Paired mutations in an antibody Fv directed at a bacterial lysine--tRNA ligase

The binder covers a surface of bacterial lysine--tRNA ligase formed by a loop and the strand that follows it, with acidic residues at one end and lysines at the other.

Target sequence, possibly a single domain of the enzyme: MELQFVESSMIQAFGYDEKTETLLVIFNSGKTYQYSEVPKETYEGLLASDSKGSYMRNFVIDCYPYVLMKKR

Starting Fv: VH: QVQLVQSGAEVKKPGASVKVSCKAFGYTFTRHAIHWVRQAPGQGLEWVGWIFPKNGRTNYAQKFQGRVTMTRDTSISTAYMELSRLRSDDTAVYYCARSSDQDESSYPFEYWGQGTMVTVSS VL: DIQMTQSPSSVSASVGDRVTIACRASQSINDHLNWYQQRPGKAPQLLIYAADDLASGVPSRFSGSGSGTDFTLTINSLQPEDFATYYCQQIPKPPYTFGGGTKLEIK

Co-folded model of the target and the binder:
Amino acid sequence: MELQFVESSMIQAFGYDEKTETLLVIFNSGKTYQYSEVPKETYEGLLASDSKGSYMRNFVIDCYPYVLMKKR
Amino acid sequence: QVQLVQSGAEVKKPGASVKVSCKAFGYTFTRHAIHWVRQAPGQGLEWVGWIFPKNGRTNYAQKFQGRVTMTRDTSISTAYMELSRLRSDDTAVYYCARSSDQDESSYPFEYWGQGTMVTVSS
Amino acid sequence: DIQMTQSPSSVSASVGDRVTIACRASQSINDHLNWYQQRPGKAPQLLIYAADDLASGVPSRFSGSGSGTDFTLTINSLQPEDFATYYCQQIPKPPYTFGGGTKLEIK
């Protein structure tokens, strides 16, 4: 999985693994979330969005199961 | 306080359907997934599926695919699980459970309903 | 599907004893393992999440350990209220399978 580093008020980076449908998101807080069952279309929308924070709030947060990665 | 209140016990014949409700209190219903878990008498816990109330997305265990439908009504903060073509081995207590807040590290089922006994007998 | 194997299926112990319950995953789940306690006739209650983090209000006599495929729940100095059935659960890969349970009975 390759990380995309971005300028955003909410997130530092994200990456996607199409084979496992897994979206990894590193928030500006330093917390890393791994979201499961994420369709490729959602990742492509995040990649293409003008506001990563707005897209995250509308289409990712509260929409998919996740884990918080313990090791930051 | 967070509470999940489920509908009452059901007795059904094989081939029928059952719809169990789970009404949520004490939190913003659209902020958390609802999971369904069942337990046959004297047996362990079996995950049935989840629904995310915000967008209605569902995921079902393969064993139940084609027989289970999970829905919600956000206006009354209620989730539903419907299981069709019932068999005697569907006899179980059915629980709804809420996932934790996003900042929990491994997505536990923190709050559980009281359970709904569904009995399937000839 | 990830299979979760619990052992033992039952254990008899006395108040004050130390008990260890094992859970094995059929493939690595990192630390994404939860433990639940279920008293007879009641819904399960969250005990431990992320292999070793105690849920709110859980007494410190409970502890969890492990990562990868092998996990343990330890109860130090058993109390009368600890006689229940214990389940492990893997996440986030659906189906979110549970172990077969370990029934802890009073001797």

All structures and binding effects described here are computed, and however plausible, none has been measured. Binder residues carry H: or L: for the heavy or light chain and are numbered sequentially along each; target residues have no prefix.

Initially, CDR-H2 lies against Glu37 and the Asp62 to Pro65 loop, CDR-H3 follows the strand from Tyr66 to Leu68, and the light chain meets Glu37, Val67 and Lys70. Each variant is made from the current lead, beginning with this Fv.

The first variant combines H:E104Y and H:Y107F in CDR-H3. H:Glu104 grazes Tyr66 and Leu68, while H:Tyr107 rests on Pro65 and Tyr66. In terms of predicted binding, the pair is neither a gain nor a loss, and is not kept. Both new residues reproduce the old contacts, and H:Asp103 gains a salt bridge to Lys31. The hydroxyl of H:Tyr107 appears dispensable.

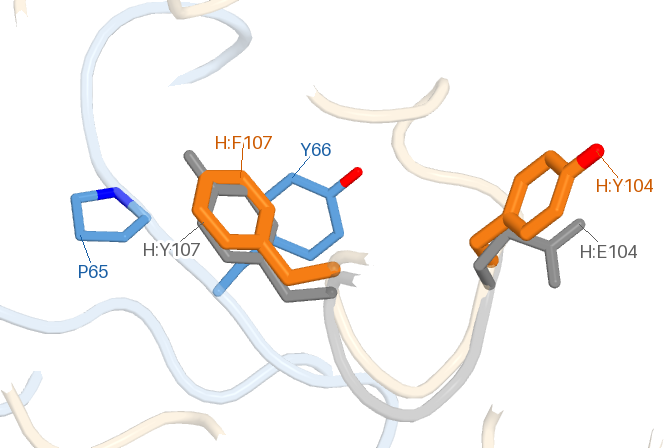
H:Y107F and H:E104Y near Pro65 and Tyr66, with old side chains gray, new ones orange and target residues blue. Each close-up shows one of several predicted models, with close polar atoms joined by dashes; the text counts only contacts that most of the models share.

H:W50Y replaces a CDR-H2 tryptophan lying against Glu37 and Pro65, and H:E104Y again replaces the peripheral glutamate. Predicted binding strength seems higher than for the starting Fv, and this variant becomes the current lead. H:Tyr50 keeps the packing and adds a hydrogen bond to Glu37, while H:Tyr104 only brushes Leu68. Pairing a hydroxyl with the carboxylate plausibly outweighs contacts lost elsewhere, though neither mutation is tested alone.

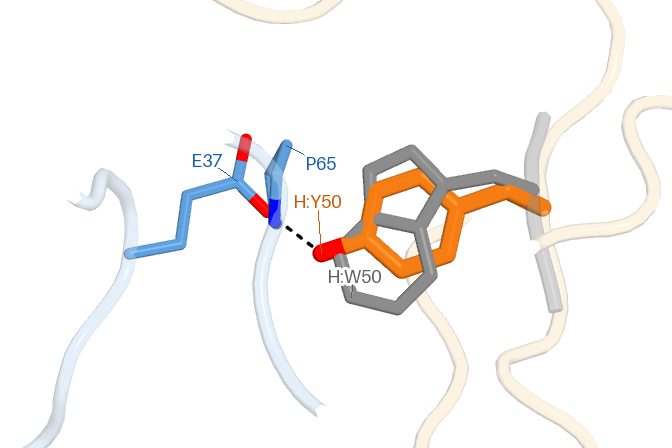
H:W50Y beside Glu37 and Pro65.

H:F52H alters the ring that spans Asp62, Cys63, Tyr64 and Pro65, and L:H32F alters a CDR-L1 contact with Val67. The variant is predicted to engage the target less strongly than the current lead. H:His52 bonds to the Asp62 backbone but packs only against Cys63, whereas L:Phe32 still meets Val67. Reduced coverage of the loop is the likely cost.

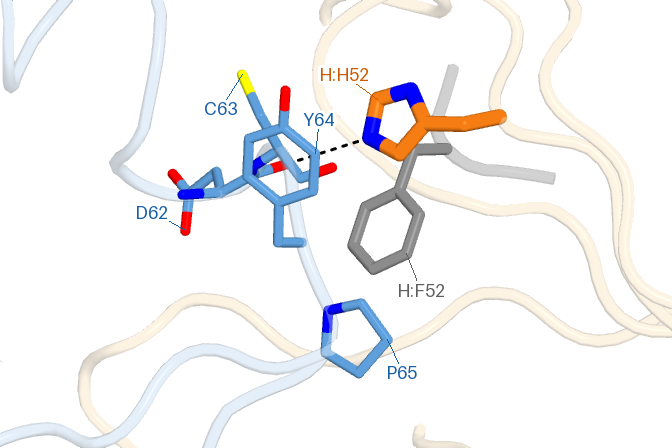
H:F52H with Asp62, Cys63, Tyr64 and Pro65.

H:D101E lengthens a CDR-H3 residue that skims Tyr66, and L:H32G removes the histidine side chain from Val67. If both are applied, binding is expected to go down. H:Glu101 packs against and hydrogen-bonds to Tyr66, but L:Gly32 has no lasting contact. Uncovering Val67, or making CDR-L1 more flexible, may outweigh the gain.

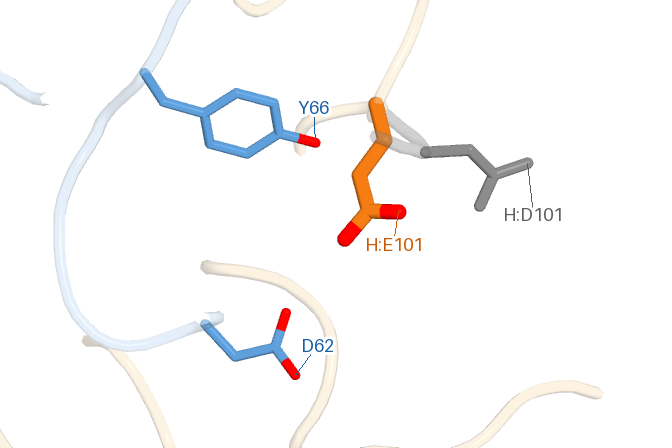
H:D101E near Asp62 and Tyr66.

The next variant carries H:R57F and H:S105L. In the current lead, H:Arg57 of CDR-H2 holds Glu37 by a salt bridge and a bond to its backbone and leans on Tyr64; H:Ser105 of CDR-H3 touches Lys70. For modelled binding, this is a step backward. H:Phe57 meets Glu37 and Tyr64 without polar bonds, and H:Leu105 hardly reaches the strand. Neither hydrophobic residue seems to repay the contacts it removes.

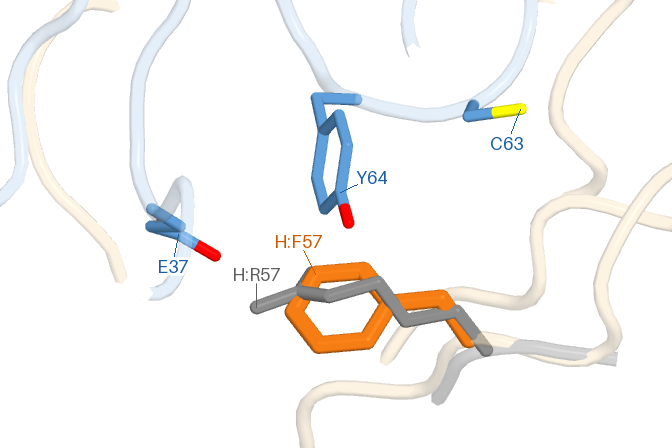
H:R57F with Glu37, Cys63 and Tyr64.

H:F52W enlarges the ring on the Asp62 to Pro65 loop, while H:S105L again replaces the serine beside Lys70. Computed binding strength is lower than for the current lead. H:Trp52 keeps the loop contacts and adds Tyr66, and H:Leu105 settles against Leu68 instead of Lys70. These contacts do not readily explain the decline.

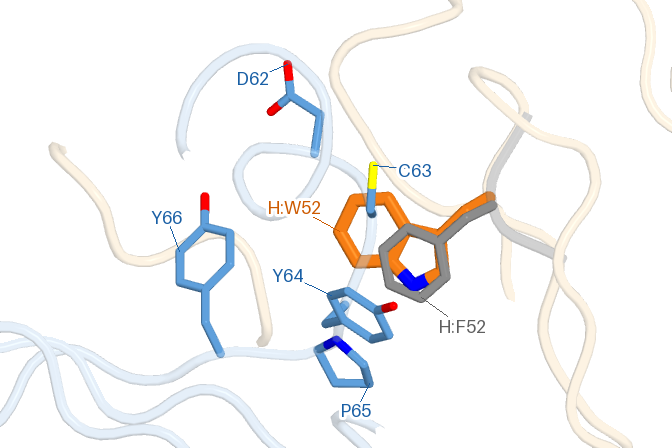
H:F52W with the target segment from Asp62 to Tyr66.

H:Y50W and H:F52I change both the tyrosine bonded to Glu37 and the phenylalanine covering the loop. This variant is predicted to engage the target far less strongly than the current lead. No reliable bound arrangement emerges, so new contacts cannot be assigned. The two original rings may jointly anchor CDR-H2.

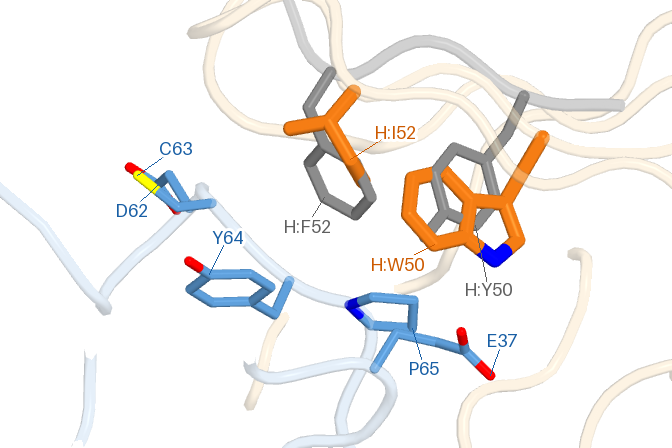
H:F52I and H:Y50W with Glu37 and the Asp62 to Pro65 loop.

H:D101M and H:S105W put larger, hydrophobic side chains where aspartate grazes Tyr66 and serine touches Lys70. With both applied, binding is expected to fall. The new residues keep those same contacts, and neighbouring H:Tyr104 and H:Ser106 gain others, so the cause is not evident at the interface.

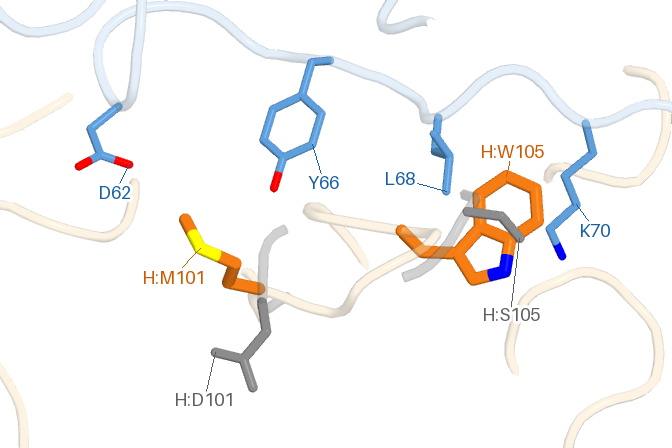
H:S105W and H:D101M with Asp62, Tyr66, Leu68 and Lys70.

H:Y50W is next paired with H:Q102Y. H:Tyr50 bonds to Glu37, while H:Gln102 in CDR-H3 holds Tyr66 through packing and its own backbone. In predicted binding, the pair is a step back from the current lead. H:Trp50 retains only packing, H:Tyr102 retains only the backbone bond, and L:Pro92 leaves Val67. Any of these losses could contribute.

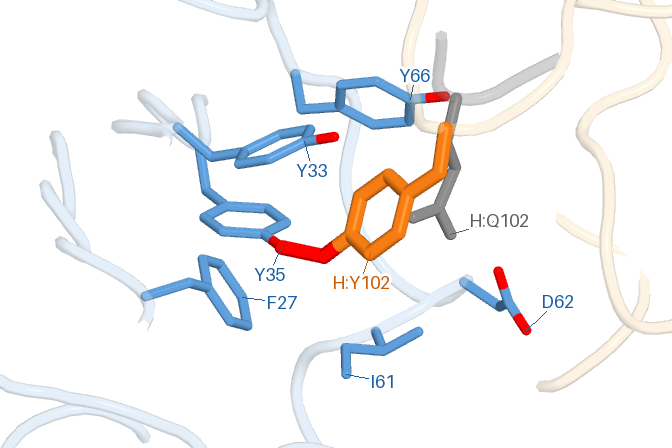
H:Q102Y among Phe27, Tyr33, Tyr35, Ile61, Asp62 and Tyr66.

H:Y50K and L:D31K substitute lysine for the tyrosine on Glu37 and Pro65 and for the CDR-L1 aspartate paired with Lys70. Predicted binding strength seems far lower than for the current lead, and the Fv cannot be placed with confidence. Repulsion between L:Lys31 and Lys70 and loss of the ring against Pro65 are both plausible causes.

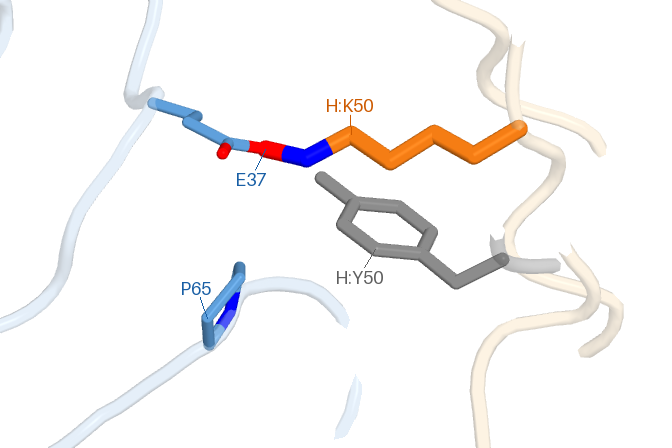
H:Y50K beside Glu37 and Pro65.

H:N55R changes a CDR-H2 asparagine touching Cys63, and H:Y107L changes the tyrosine on Pro65 and Tyr66. The variant is modelled to engage the target more strongly and becomes the current lead. H:Arg55 bonds to the Asn58 backbone and lies along Phe59 and Cys63. H:Leu107 keeps Pro65, while H:Ser106 now packs against Tyr66 and bonds to its backbone through both main chain and side chain. Arginine's reach may help, as may a closer approach to the strand allowed by the smaller leucine.

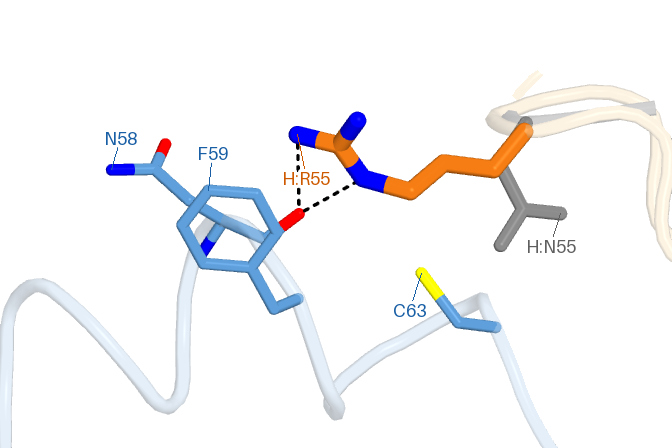
H:N55R with Asn58, Phe59 and Cys63.

H:R55Y replaces that arginine, and H:Y104M replaces a tyrosine that now shares a backbone hydrogen bond with Leu68. If these are applied, predicted binding goes down. H:Tyr55 keeps Asn58 and Cys63 but misses Phe59, H:Met104 loses the Leu68 bond, and H:Lys54 releases Ile61, Asp62 and Cys63. Both binder loops appear less well seated.

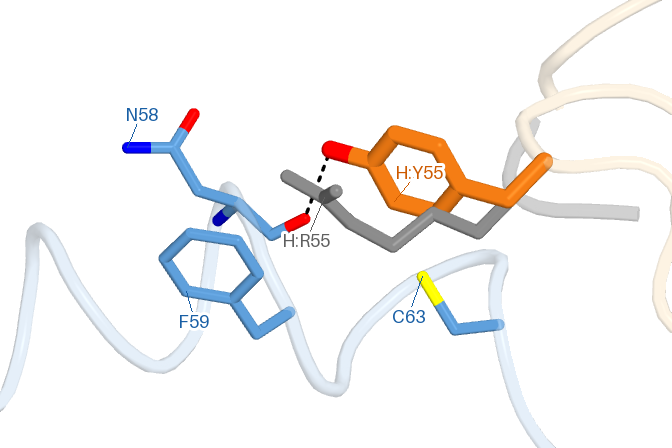
H:R55Y with Asn58, Phe59 and Cys63.

H:F52N puts a small polar residue in place of the ring on the target loop, and L:P92Y replaces a CDR-L3 proline against Val67. In terms of computed binding, this is a large step backward. No dependable model of the complex results. Lost aromatic packing, crowding at Val67 or an altered CDR-L3 shape could each be responsible.

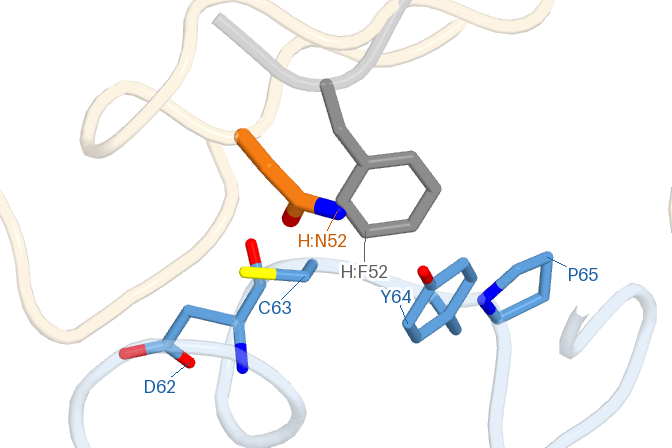
H:F52N with Asp62, Cys63, Tyr64 and Pro65.

H:Y104R and H:S106V alter the residues bonded to the backbones of Leu68 and Tyr66, respectively. Modelled binding strength seems lower than for the current lead. Both new residues make only glancing contact, and H:Leu107 leaves Pro65. Valine lacks serine's hydroxyl and branches close to the main chain, which may disturb pairing with the strand, although the arginine could also contribute.

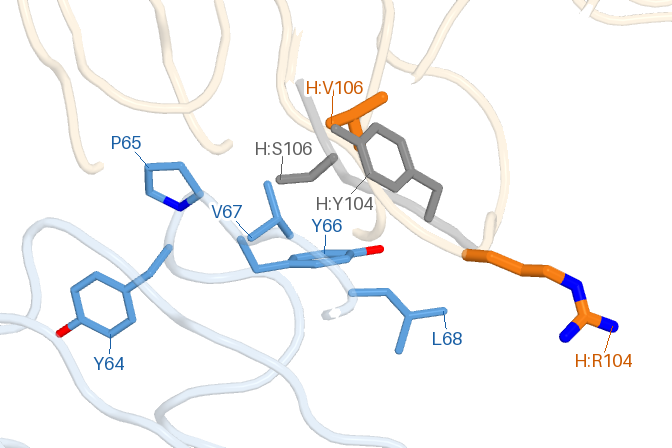
H:Y104R and H:S106V along Tyr64 to Leu68.

H:R57N comes with L:D52N. In the current lead, H:Arg57 bonds to the Glu37 backbone and rests on Pro39 and Tyr64, while L:Asp52 in CDR-L2 has no persistent contact. The variant is predicted to engage the target more strongly and becomes the current lead. H:Asn57 trades the arginine's contacts for a hydrogen bond to the Cys63 backbone, and L:Asn52 remains unengaged. A short neutral amide may fit better near H:Lys54 and H:Arg55, but an indirect light-chain effect cannot be excluded.

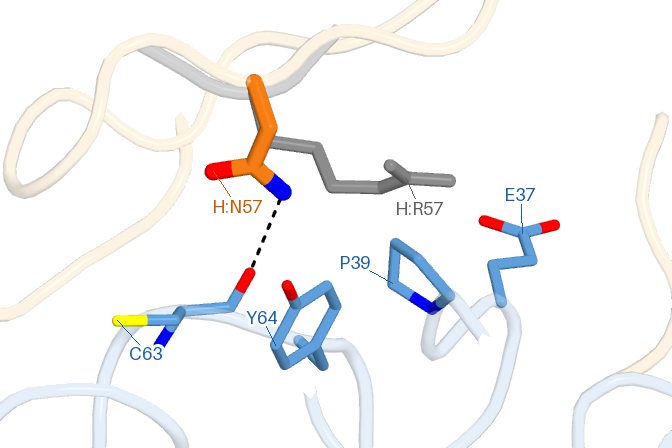
H:R57N with Glu37, Pro39, Cys63 and Tyr64.

H:Y104E and H:S106P return to the positions paired with Leu68 and Tyr66. With both applied, binding is expected to drop sharply. Both pairings disappear, along with a bond from H:Ser105 to the Tyr66 backbone. Proline has neither an amide hydrogen nor a hydroxyl to donate, making it the likelier cause, since glutamate at H:104 is tolerated in the starting Fv.

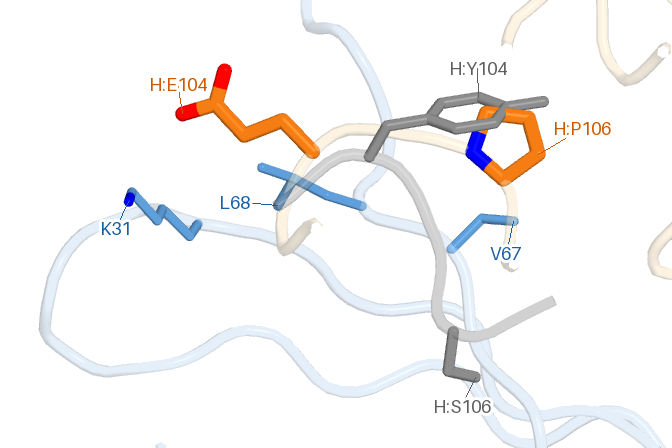
H:S106P and H:Y104E near Lys31, Val67 and Leu68, with the old binder superimposed on the new pose.

H:F52L makes the loop-covering residue aliphatic, and H:N59H replaces a CDR-H2 asparagine bonded to Glu37. For predicted binding, the pair is a major setback from the current lead. H:Leu52 misses Asp62 but keeps its other loop contacts. H:His59 bonds to and presses against Glu37, while H:Tyr50 loses its packing there. Poorer loop coverage and crowding around Glu37 may combine.

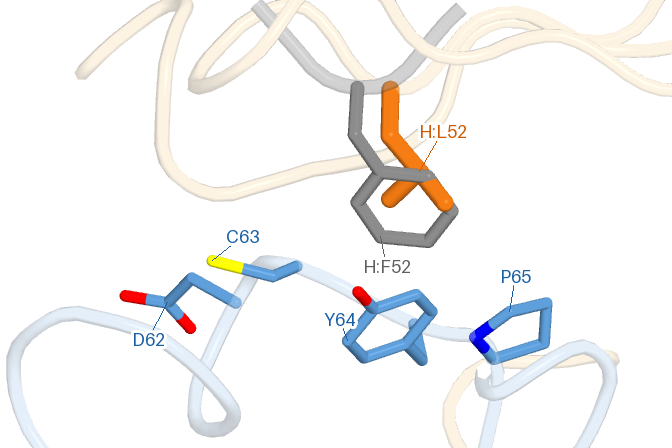
H:F52L with Asp62, Cys63, Tyr64 and Pro65.

H:S105P and H:S106P replace serines that both bond to the Tyr66 backbone and lie against Val67 and Tyr66, respectively. Computed binding strength is far lower than for the current lead. H:Pro105 touches Val67 and Leu68, but H:Pro106 disengages, H:Tyr104 loses its Leu68 bond, and H:Asp103 loses Lys31 and Tyr33. Consecutive prolines probably remove donors and distort CDR-H3 together.

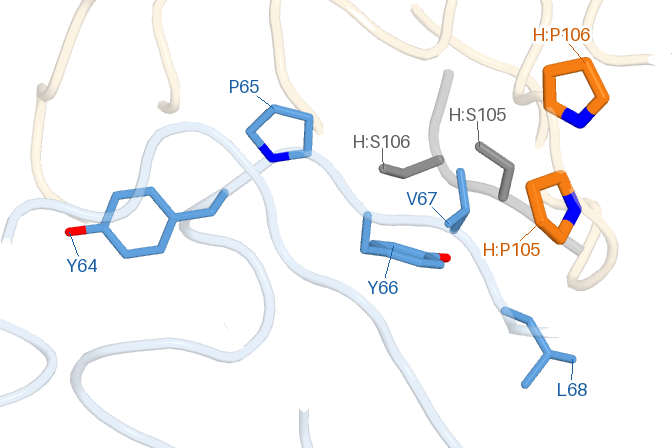
H:S105P and H:S106P along Tyr64 to Leu68.

The best design overall carries H:W50Y, H:N55R, H:R57N, H:E104Y, H:Y107L and L:D52N. Its interface is confidently modelled, and its predicted binding is far better than that of the starting Fv.

Final Fv: VH: QVQLVQSGAEVKKPGASVKVSCKAFGYTFTRHAIHWVRQAPGQGLEWVGYIFPKRGNTNYAQKFQGRVTMTRDTSISTAYMELSRLRSDDTAVYYCARSSDQDYSSLPFEYWGQGTMVTVSS VL: DIQMTQSPSSVSASVGDRVTIACRASQSINDHLNWYQQRPGKAPQLLIYAANDLASGVPSRFSGSGSGTDFTLTINSLQPEDFATYYCQQIPKPPYTFGGGTKLEIK

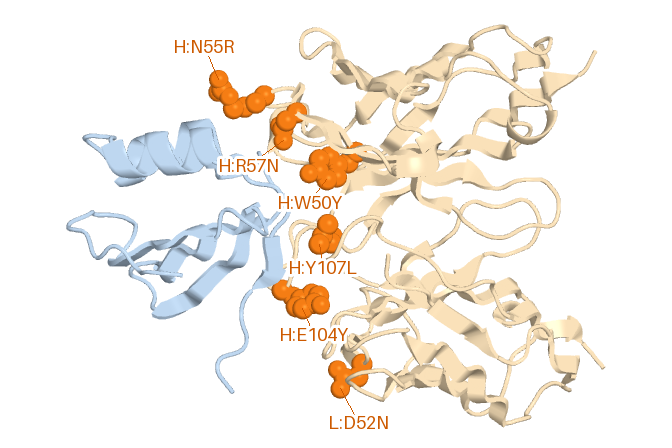
The final complex, with the target pale blue, the binder pale orange and side chains that differ from the start as orange spheres.

The predictions favor a CDR-H2 that combines aromatic packing with hydrogen bonds: phenylalanine at H:52 across Asp62 to Pro65, tyrosine at H:50 and asparagine at H:59 on Glu37, and H:Lys54, H:Arg55 and H:Asn57 reaching the target backbone. In CDR-H3 they favor pairing with the Tyr66 to Leu68 strand through the H:Tyr104 backbone and small hydroxyl-bearing residues at H:105 and H:106, with leucine sufficient at H:107. Around this core, H:Arg31, H:Asp103 and L:Asp31 complement the charges of Asp62, Lys31 and Lys70, while L:His32 and L:Pro92 cover Val67.

Because the mutations come in pairs, individual preferences remain inferences. With that caveat, the predictions argue against replacing H:Phe52 or H:Tyr50, placing proline or larger hydrophobic residues at H:105 or H:106, stripping the cover from Val67, or facing Lys70 with a positive charge.